# Fitting a nanobody to a stress responsive A/B barrel domain

How can a binder cover greasy helical surface while satisfying the charges and amides around it? This site, on a stress responsive A/B Barrel Domain protein from Pseudomonadota, mixes leucine, valine, alanine and proline with arginine, lysine, aspartate and glutamine. All structures and outcomes here are model predictions, untested by experiment.

Target sequence: MIEHCVFIRFQDDVVPEKCLQLVQAFEDLQGQMDGLVSISAGHNTPFEAKSHGFEYGFIARFTSNKALLAYQADPRHQVLGAALVAHAQGGLDGIFVFDLAHS

Starting nanobody: QVQLVESGGGLVQAGGSLRLSCAASGYTFSILMVGWFRQAPGKEREGVAAMTFKNGLELYADSVKGRFTISRDKGKNTVYLQMDSLKPEDTATYYCAAFLNSKYTKDPIQWGQGTQVTVSS

This is the structural model for those sequences.
Amino acid sequence: MIEHCVFIRFQDDVVPEKCLQLVQAFEDLQGQMDGLVSISAGHNTPFEAKSHGFEYGFIARFTSNKALLAYQADPRHQVLGAALVAHAQGGLDGIFVFDLAHS
Amino acid sequence: QVQLVESGGGLVQAGGSLRLSCAASGYTFSILMVGWFRQAPGKEREGVAAMTFKNGLELYADSVKGRFTISRDKGKNTVYLQMDSLKPEDTATYYCAAFLNSKYTKDPIQWGQGTQVTVSS
């Protein structure tokens, strides 16, 4: 199992409603691909104030590396991913990715 | 199966307006989002605007922000691109594309045939 964690530090002029819409759009990919178990999107609950500006994101769960690679190559994902880059502070620098492998 | 037909292209002077239509037919319930793309001769196809159907997210290329508006008529299965303040650099063939629920299709993208937009000085 792989937890594909994607968190975004959005540009200051992107309003919170749009930030949430941008990450929630990835939930449209739920149930569309083999090996994609789930996608959940949301915002940070700033209890510890340790997010370093990454206040929005999603977690996508995959059964394998093959499934994750197929998801990344999907044109629907590519449109949504390009939208994240376009609204992130510093482009790719504003996108944090952490892939947690576990049994 | 989804079919897309673009219309509304034409010749217009700089500063003018056009409204493009993308009429969808067939299994239109399978559409997750629609995008408008354009391609000028000798250039790569580029995204112009897109709309997701579930949460209504609207996306625009920087070059068209504030000038172009994407909208949808749910009842007619039609997506529109209102193009205002047109510039000669907006001259291109404009395509709509539907991004589909791939549970029922091998190809997740369906393209229209394109409509020409020409903006004269």

Numbering is sequential along each chain. Mutations are always in the nanobody, and each candidate is made from, and compared with, the best design so far.

## Candidate 1

Problem: What do p.Met33Glu in CDR1 and p.Leu100Trp in CDR3 do?

Solution: Predicted affinity falls sharply, and no reliable pose emerges. Met33 originally rests against target Arg76, Val79 and Leu80, while Leu100's backbone hydrogen-bonds to Arg76. A carboxylate may suit that largely greasy patch poorly, though tryptophan's bulk could also matter.

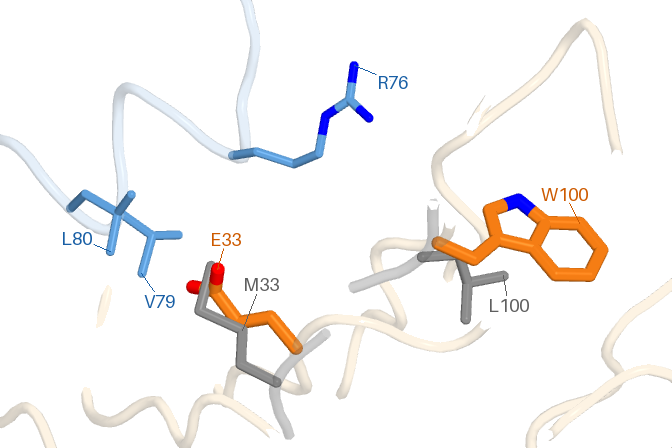
p.Met33Glu and p.Leu100Trp near Arg76, Val79 and Leu80, with old side chains gray, new ones orange and target residues blue. Dashes in these pictures mark polar contacts in a single prediction; only those that persist from model to model count as bonds in the text.

## Candidate 2

Problem: How does CDR3 take p.Phe99Tyr, p.Leu100Asp and p.Asn101Lys?

Solution: The candidate ranks far worse and cannot be placed confidently. The starting Phe99 packs against target Pro75, Arg76 and Val79, and Asn101 hydrogen-bonds to Gln32. Added polarity may disturb either arrangement.

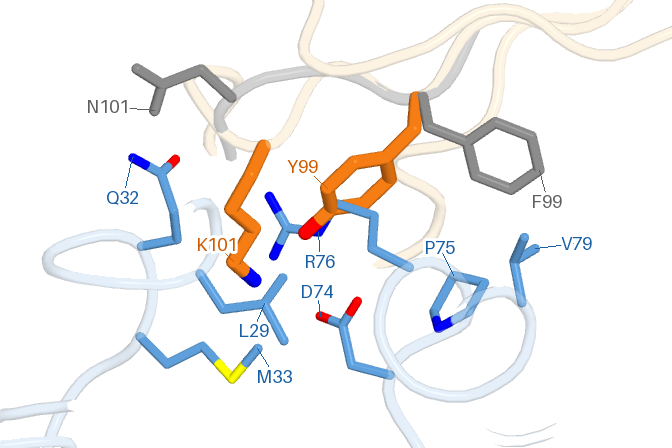
p.Phe99Tyr and p.Asn101Lys, overlaid on the earlier pose, near target Gln32, Pro75, Arg76 and Val79.

## Candidate 3

Problem: What follows from p.Thr52Tyr and p.Asn55Thr in CDR2?

Solution: A large predicted loss follows, with no dependable pose. Thr52 only grazes target Ala25, Asp28 and Leu80, yet a ring may not fit there. Threonine might also upset Asn55's hydrogen bonds with target Gln21.

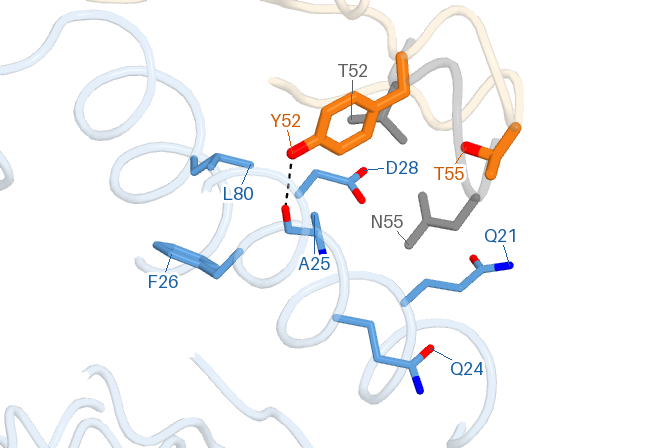
p.Thr52Tyr and p.Asn55Thr near target Gln21, Ala25, Asp28 and Leu80.

## Candidate 4

Problem: How do p.Leu32Phe, p.Asn55Gly, p.Leu57Glu and p.Ser102Arg, spanning all three CDRs, fare?

Solution: They make a much poorer predicted binder of uncertain placement. Glutamate replaces a leucine lying against target Lys18, Gln21 and Leu22. Arginine replaces a serine hydrogen-bonded to target Gln32 and Arg76, risking repulsion from the latter.

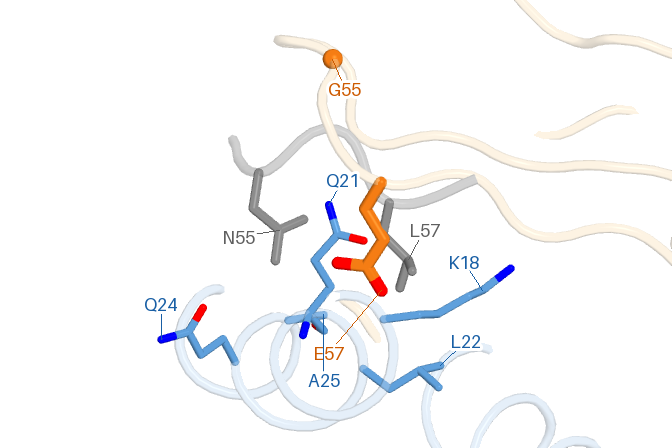
p.Leu57Glu and p.Asn55Gly, overlaid on the earlier pose, near target Lys18, Gln21 and Leu22.

## Candidate 5

Problem: What happens with p.Leu32Thr in CDR1 and p.Phe99Thr and p.Asn101Thr in CDR3?

Solution: Predicted affinity drops steeply, leaving no trustworthy pose. Threonine probably cannot cover target Pro75, Arg76 and Val79 as Phe99 does, although the other mutations may contribute.

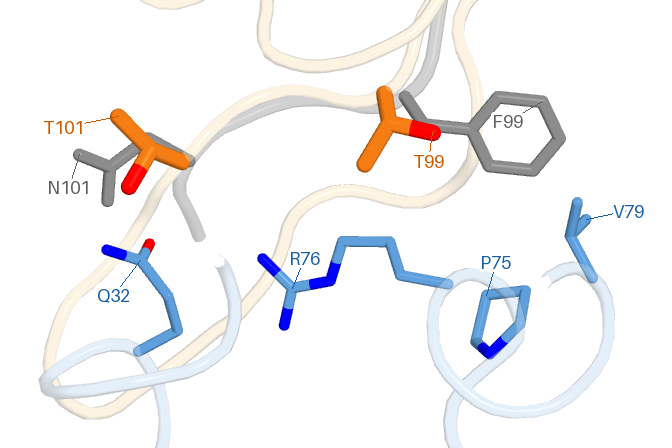
p.Phe99Thr and p.Asn101Thr, overlaid on the earlier pose, near target Gln32, Pro75, Arg76 and Val79.

## Candidate 6

Problem: Where do p.Lys54Tyr, p.Gly56Thr and p.Leu59Tyr in CDR2, with p.Phe99Trp in CDR3, rank?

Solution: They rank far worse, without a settled pose. Every side chain grows, including those at Leu59's contact with target Ala83 and Phe99's with Val79, so crowding is plausible.

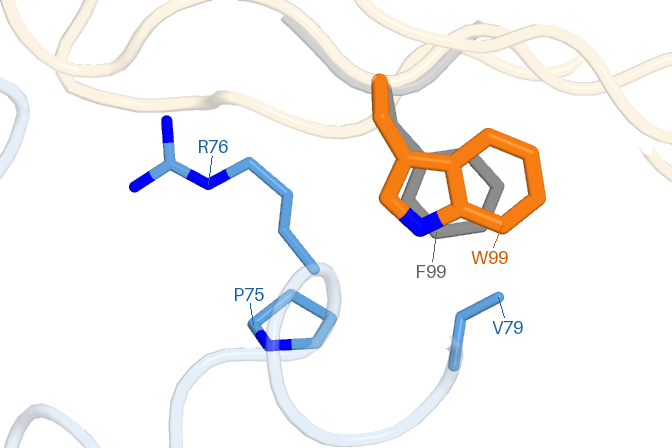
p.Phe99Trp, overlaid on the earlier pose, near target Pro75, Arg76 and Val79.

## Candidate 7

Problem: What do p.Leu32Met in CDR1 and p.Ser102Ile in CDR3 bring?

Solution: They bring a predicted gain and are carried forward. Where Leu32 merely brushes the surface, flexible Met32 settles against target Asp28, Leu29, Arg76 and Leu80. Ile102 keeps a backbone hydrogen bond to target Gln32 but loses serine's others, and Asn101's bond to Gln32 also goes. The added packing may outweigh these losses.

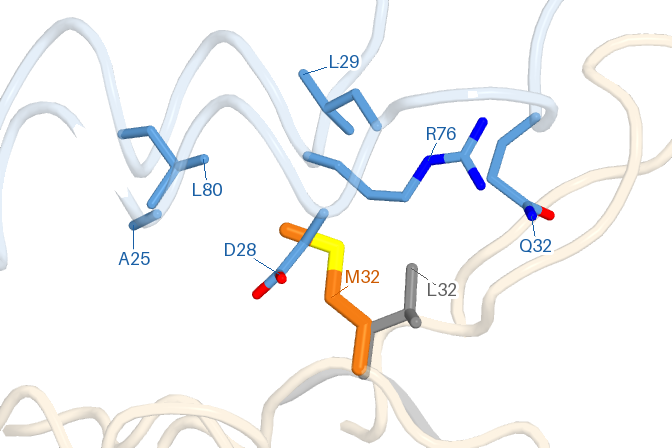
p.Leu32Met near target Asp28, Leu29, Arg76 and Leu80.

## Candidate 8

Problem: How does CDR3 respond to p.Asn101Asp and p.Ile102Ala?

Solution: This is a much poorer predicted binder, and its pose is unresolved. Both original residues touch target Gln32, Asn101 by packing and Ile102 through its backbone. Without a pose, the cause stays open.

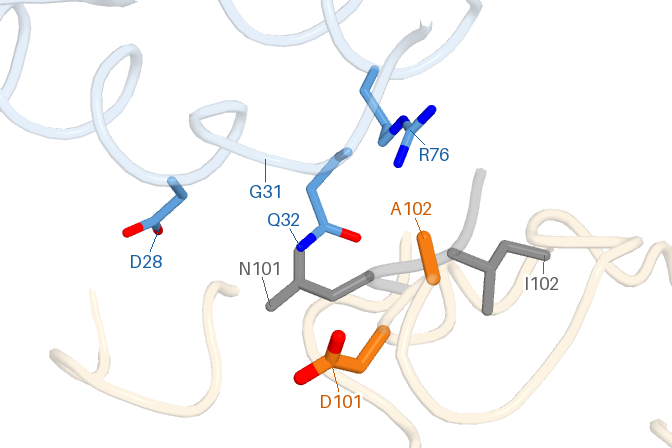
p.Ile102Ala and p.Asn101Asp near target Asp28, Gln32 and Arg76.

## Candidate 9

Problem: What about p.Thr52Val in CDR2 with p.Leu100Val and p.Ile102Ala in CDR3?

Solution: Predicted affinity rises, making this the best design so far. Swapping threonine's hydroxyl for a methyl brings Val52 against target Ala25, a natural nonpolar pairing, and Lys54 gains a salt bridge to target Asp28. Val100 and Ala102 retain their backbone hydrogen bonds to target Arg76 and Gln32, which need no large side chain. No mutation earns sole credit.

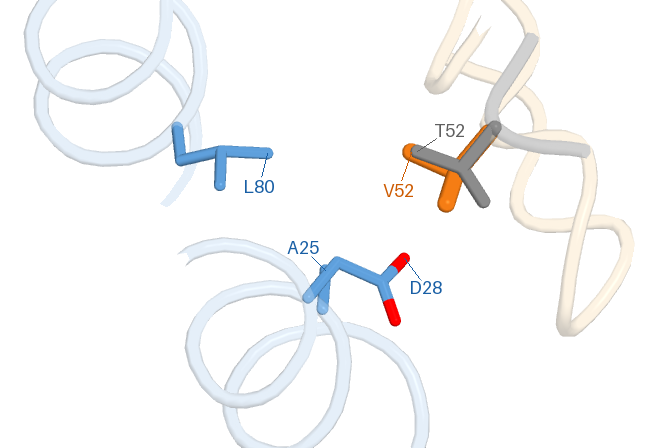
p.Thr52Val near target Ala25, Asp28 and Leu80.

## Candidate 10

Problem: What results from p.Phe29Ser in CDR1 with p.Asn101Asp and p.Asp107Asn in CDR3?

Solution: The result is a large predicted loss. Asn101 hydrogen-bonds to target Arg76 and the Asp28 backbone, whereas Asp101 bonds to Gln32. Met32 leaves target Leu29, Arg76 and Leu80 for Gln32. Positions 29 and 107 make no lasting target contact, though Phe29 may support its own loop.

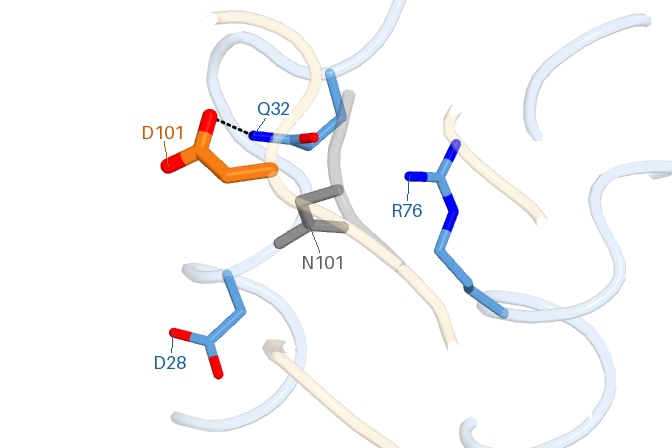
p.Asn101Asp near target Asp28, Gln32 and Arg76.

## Candidate 11

Problem: How do p.Asn55Tyr and p.Leu57Met in CDR2 compare?

Solution: They rank far worse. Tyr55 gives up asparagine's hydrogen bonds to target Gln21 and only skims Gln24 and Asp28. Met57 keeps Gln21 but loses Lys18 and Leu22. The pose moves, suggesting that the original pair helps anchor CDR2.

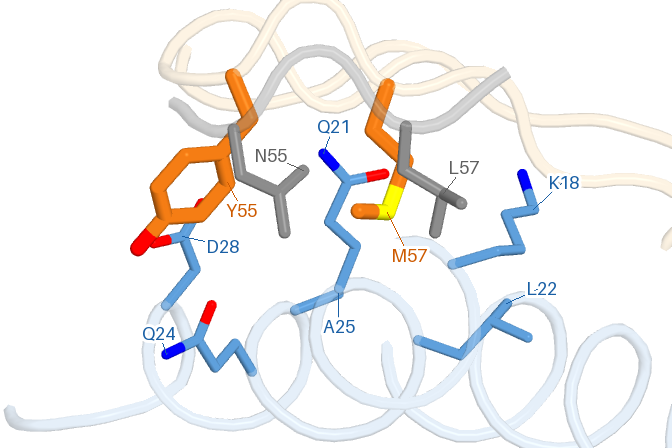
p.Leu57Met and p.Asn55Tyr near target Lys18, Gln21, Leu22 and Asp28.

## Candidate 12

Problem: What do p.Val52Tyr in CDR2 and p.Asn101Tyr in CDR3 do?

Solution: Predicted affinity falls heavily, and no convincing pose remains. Rings replace the compact valine against target Ala25 and the asparagine bonded to Asp28 and Arg76. As in candidate 3, Tyr52 may be too large.

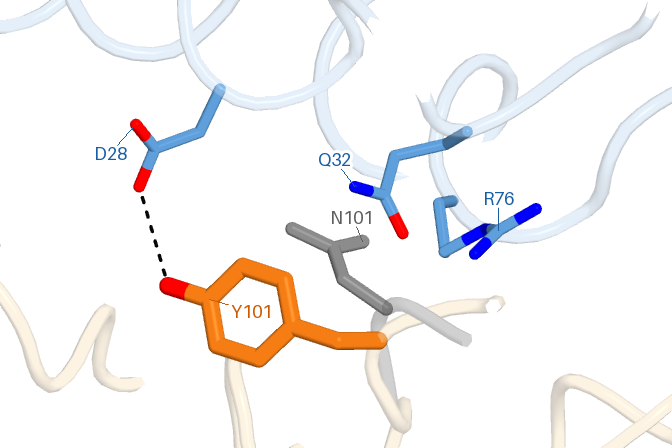
p.Asn101Tyr near target Asp28, Gln32 and Arg76.

## Candidate 13

Problem: How do p.Met32Leu, p.Val52Glu, p.Val100Leu and p.Ala102Ser, across the three CDRs, fare?

Solution: They give a poorer predicted binder. Glu52 sits close to target Asp28, where like charges probably repel. In a shifted pose, Leu32 trades methionine's broad packing for target Gln32, and Leu100 loses the backbone bond to Arg76. Ser102's extra hydrogen bonds to target Gly31 and Gln32 apparently cannot compensate.

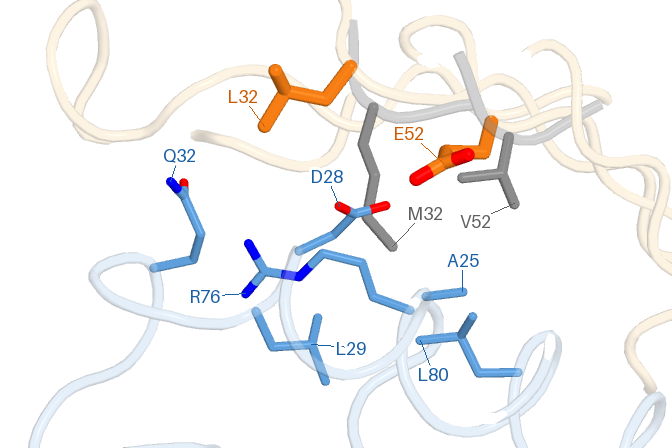
p.Met32Leu and p.Val52Glu near target Ala25, Asp28, Gln32 and Arg76.

## Candidate 14

Problem: What follows from p.Val52Pro and p.Leu59Phe in CDR2?

Solution: The candidate ranks far worse. Phe59 extends leucine's contact with target Ala83 to Leu22, Ala25 and Leu80, but Pro52 loses Ala25 and the nanobody shifts. Proline may distort the loop, or the ring may displace it.

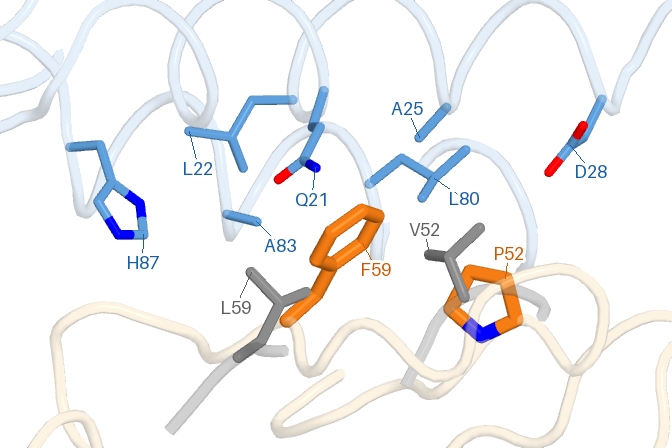
p.Leu59Phe and p.Val52Pro near target Leu22, Ala25, Leu80 and Ala83.

## Candidate 15

Problem: What comes of p.Gly56Asp in CDR2 with p.Asn101Asp, p.Lys106Asp and p.Asp107Asn in CDR3?

Solution: The candidate is a better predicted binder, and all four mutations are kept. Only Asp101 contacts the target steadily, hydrogen-bonding to Gln32 in place of Asp28 and Arg76. The pose shifts, bringing framework Phe37 against target Pro75 and Val79 and moving Met32 from Leu29, Arg76 and Leu80 to Gln32.

Candidate 10 shares the mutations at 101 and 107, so the difference lies with retaining Phe29 or adding Asp56 and Asp106. Contacts do not reveal which.

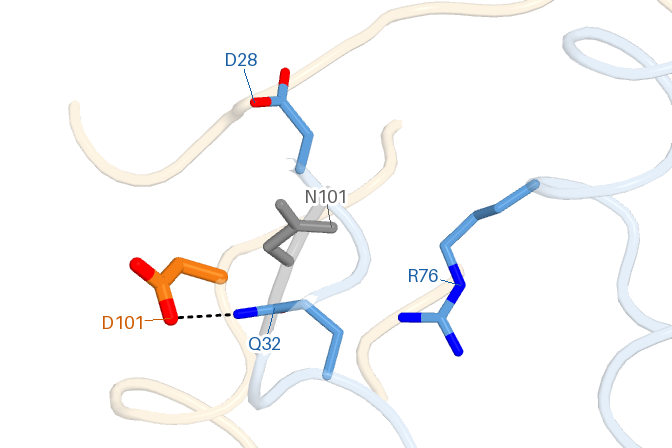
p.Asn101Asp beside target Asp28, Gln32 and Arg76.

## Candidate 16

Problem: What happens on reverting with p.Met32Leu in CDR1 and p.Asp101Asn in CDR3?

Solution: Predicted affinity falls. Met32's packing against target Asp28 and Gln32 and Asp101's hydrogen bond to Gln32 both dwindle to glancing contact. Methionine's reach and the carboxylate's strength as an acceptor may each matter.

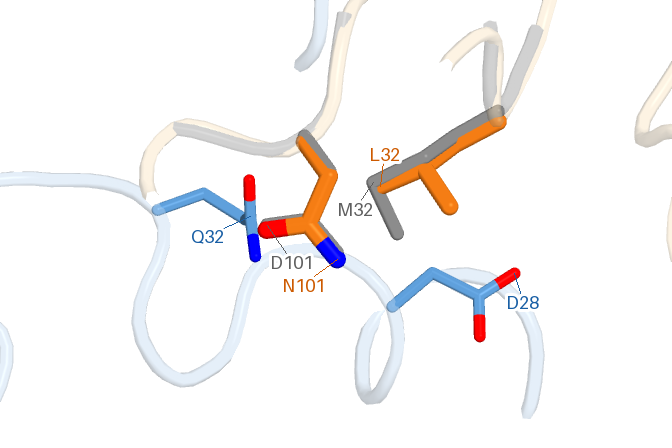
p.Met32Leu and p.Asp101Asn near target Asp28 and Gln32.

## Candidate 17

Problem: How do p.Leu57Ile in CDR2 and p.Ile109Met in CDR3 rank?

Solution: They rank far worse. Ile57 keeps target Gln21 but loses packing with Lys18, although Glu58's backbone gains a bond there. Met109 keeps target Pro75 but loses Arg76. Shape seems to count even among similar nonpolar residues.

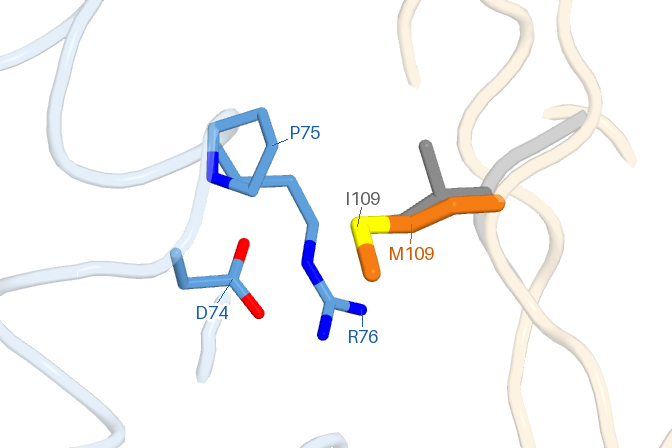
p.Ile109Met near target Asp74, Pro75 and Arg76.

## Candidate 18

Problem: What do p.Val52Ile and p.Leu59Phe in CDR2 do with p.Asp101Asn in CDR3?

Solution: They produce a large predicted loss. Ile52 now packs against target Ala25 and Asp28, Phe59 adds Leu22 and Ala25, and Asn101 still bonds to Gln32. However, Met32 loses target Asp28 and Leu57 loses Lys18. Extra bulk may push neighbors away, consistent with Phe59 in candidate 14.

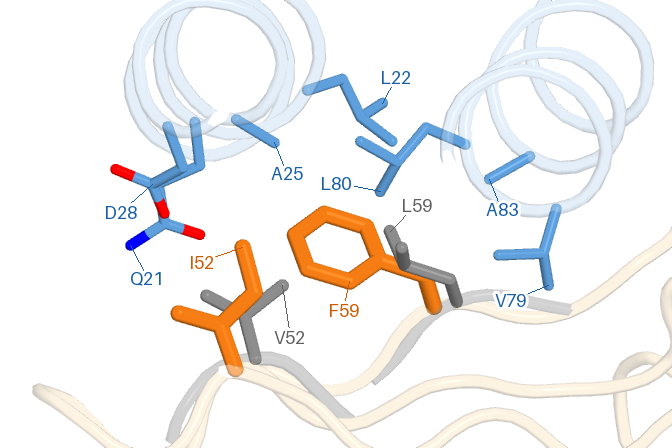
p.Leu59Phe and p.Val52Ile near target Leu22, Ala25, Asp28, Leu80 and Ala83.

## What this target wants

Candidate 15 is the best overall, ranking far better than the start, with a confidently predicted interface.

Final nanobody: QVQLVESGGGLVQAGGSLRLSCAASGYTFSIMMVGWFRQAPGKEREGVAAMVFKNDLELYADSVKGRFTISRDKGKNTVYLQMDSLKPEDTATYYCAAFVDAKYTDNPIQWGQGTQVTVSS

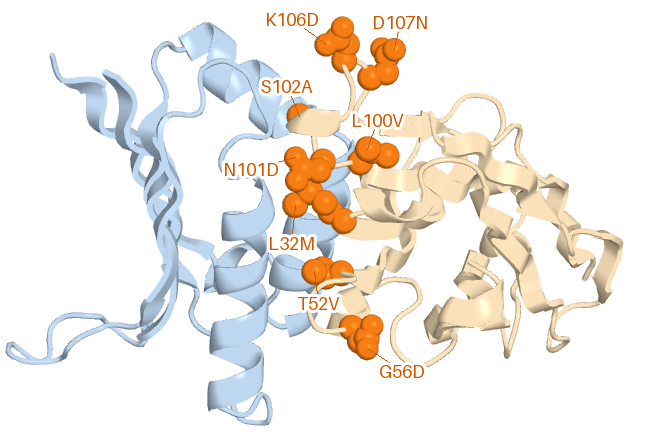
The final complex, with target pale blue, nanobody pale orange and side chains that differ from the start as orange spheres.

The predictions favor nonpolar cover for target Pro75, Arg76 and Val79, shared among nanobody Met33, Phe37, Ala50, Phe99, Pro108, Ile109 and Trp111. They favor leucine at 57, against target Lys18 and Gln21, and at 59, against Leu80 and Ala83.

At the polar edge, the preferred design has flexible Met32 against target Asp28 and Gln32, positive Lys54 paired with Asp28, and Asp101 and the backbone of small Ala102 hydrogen-bonded to Gln32. Framework Asp62 and Lys65 meet target Ala86.

The predictions disfavor bulk or negative charge at 52, where compact valine serves, as well as aromatic rings at 59 and replacements for Phe99. Since mutations always come in groups, these preferences are inferences, and added contacts alone do not ensure a predicted gain.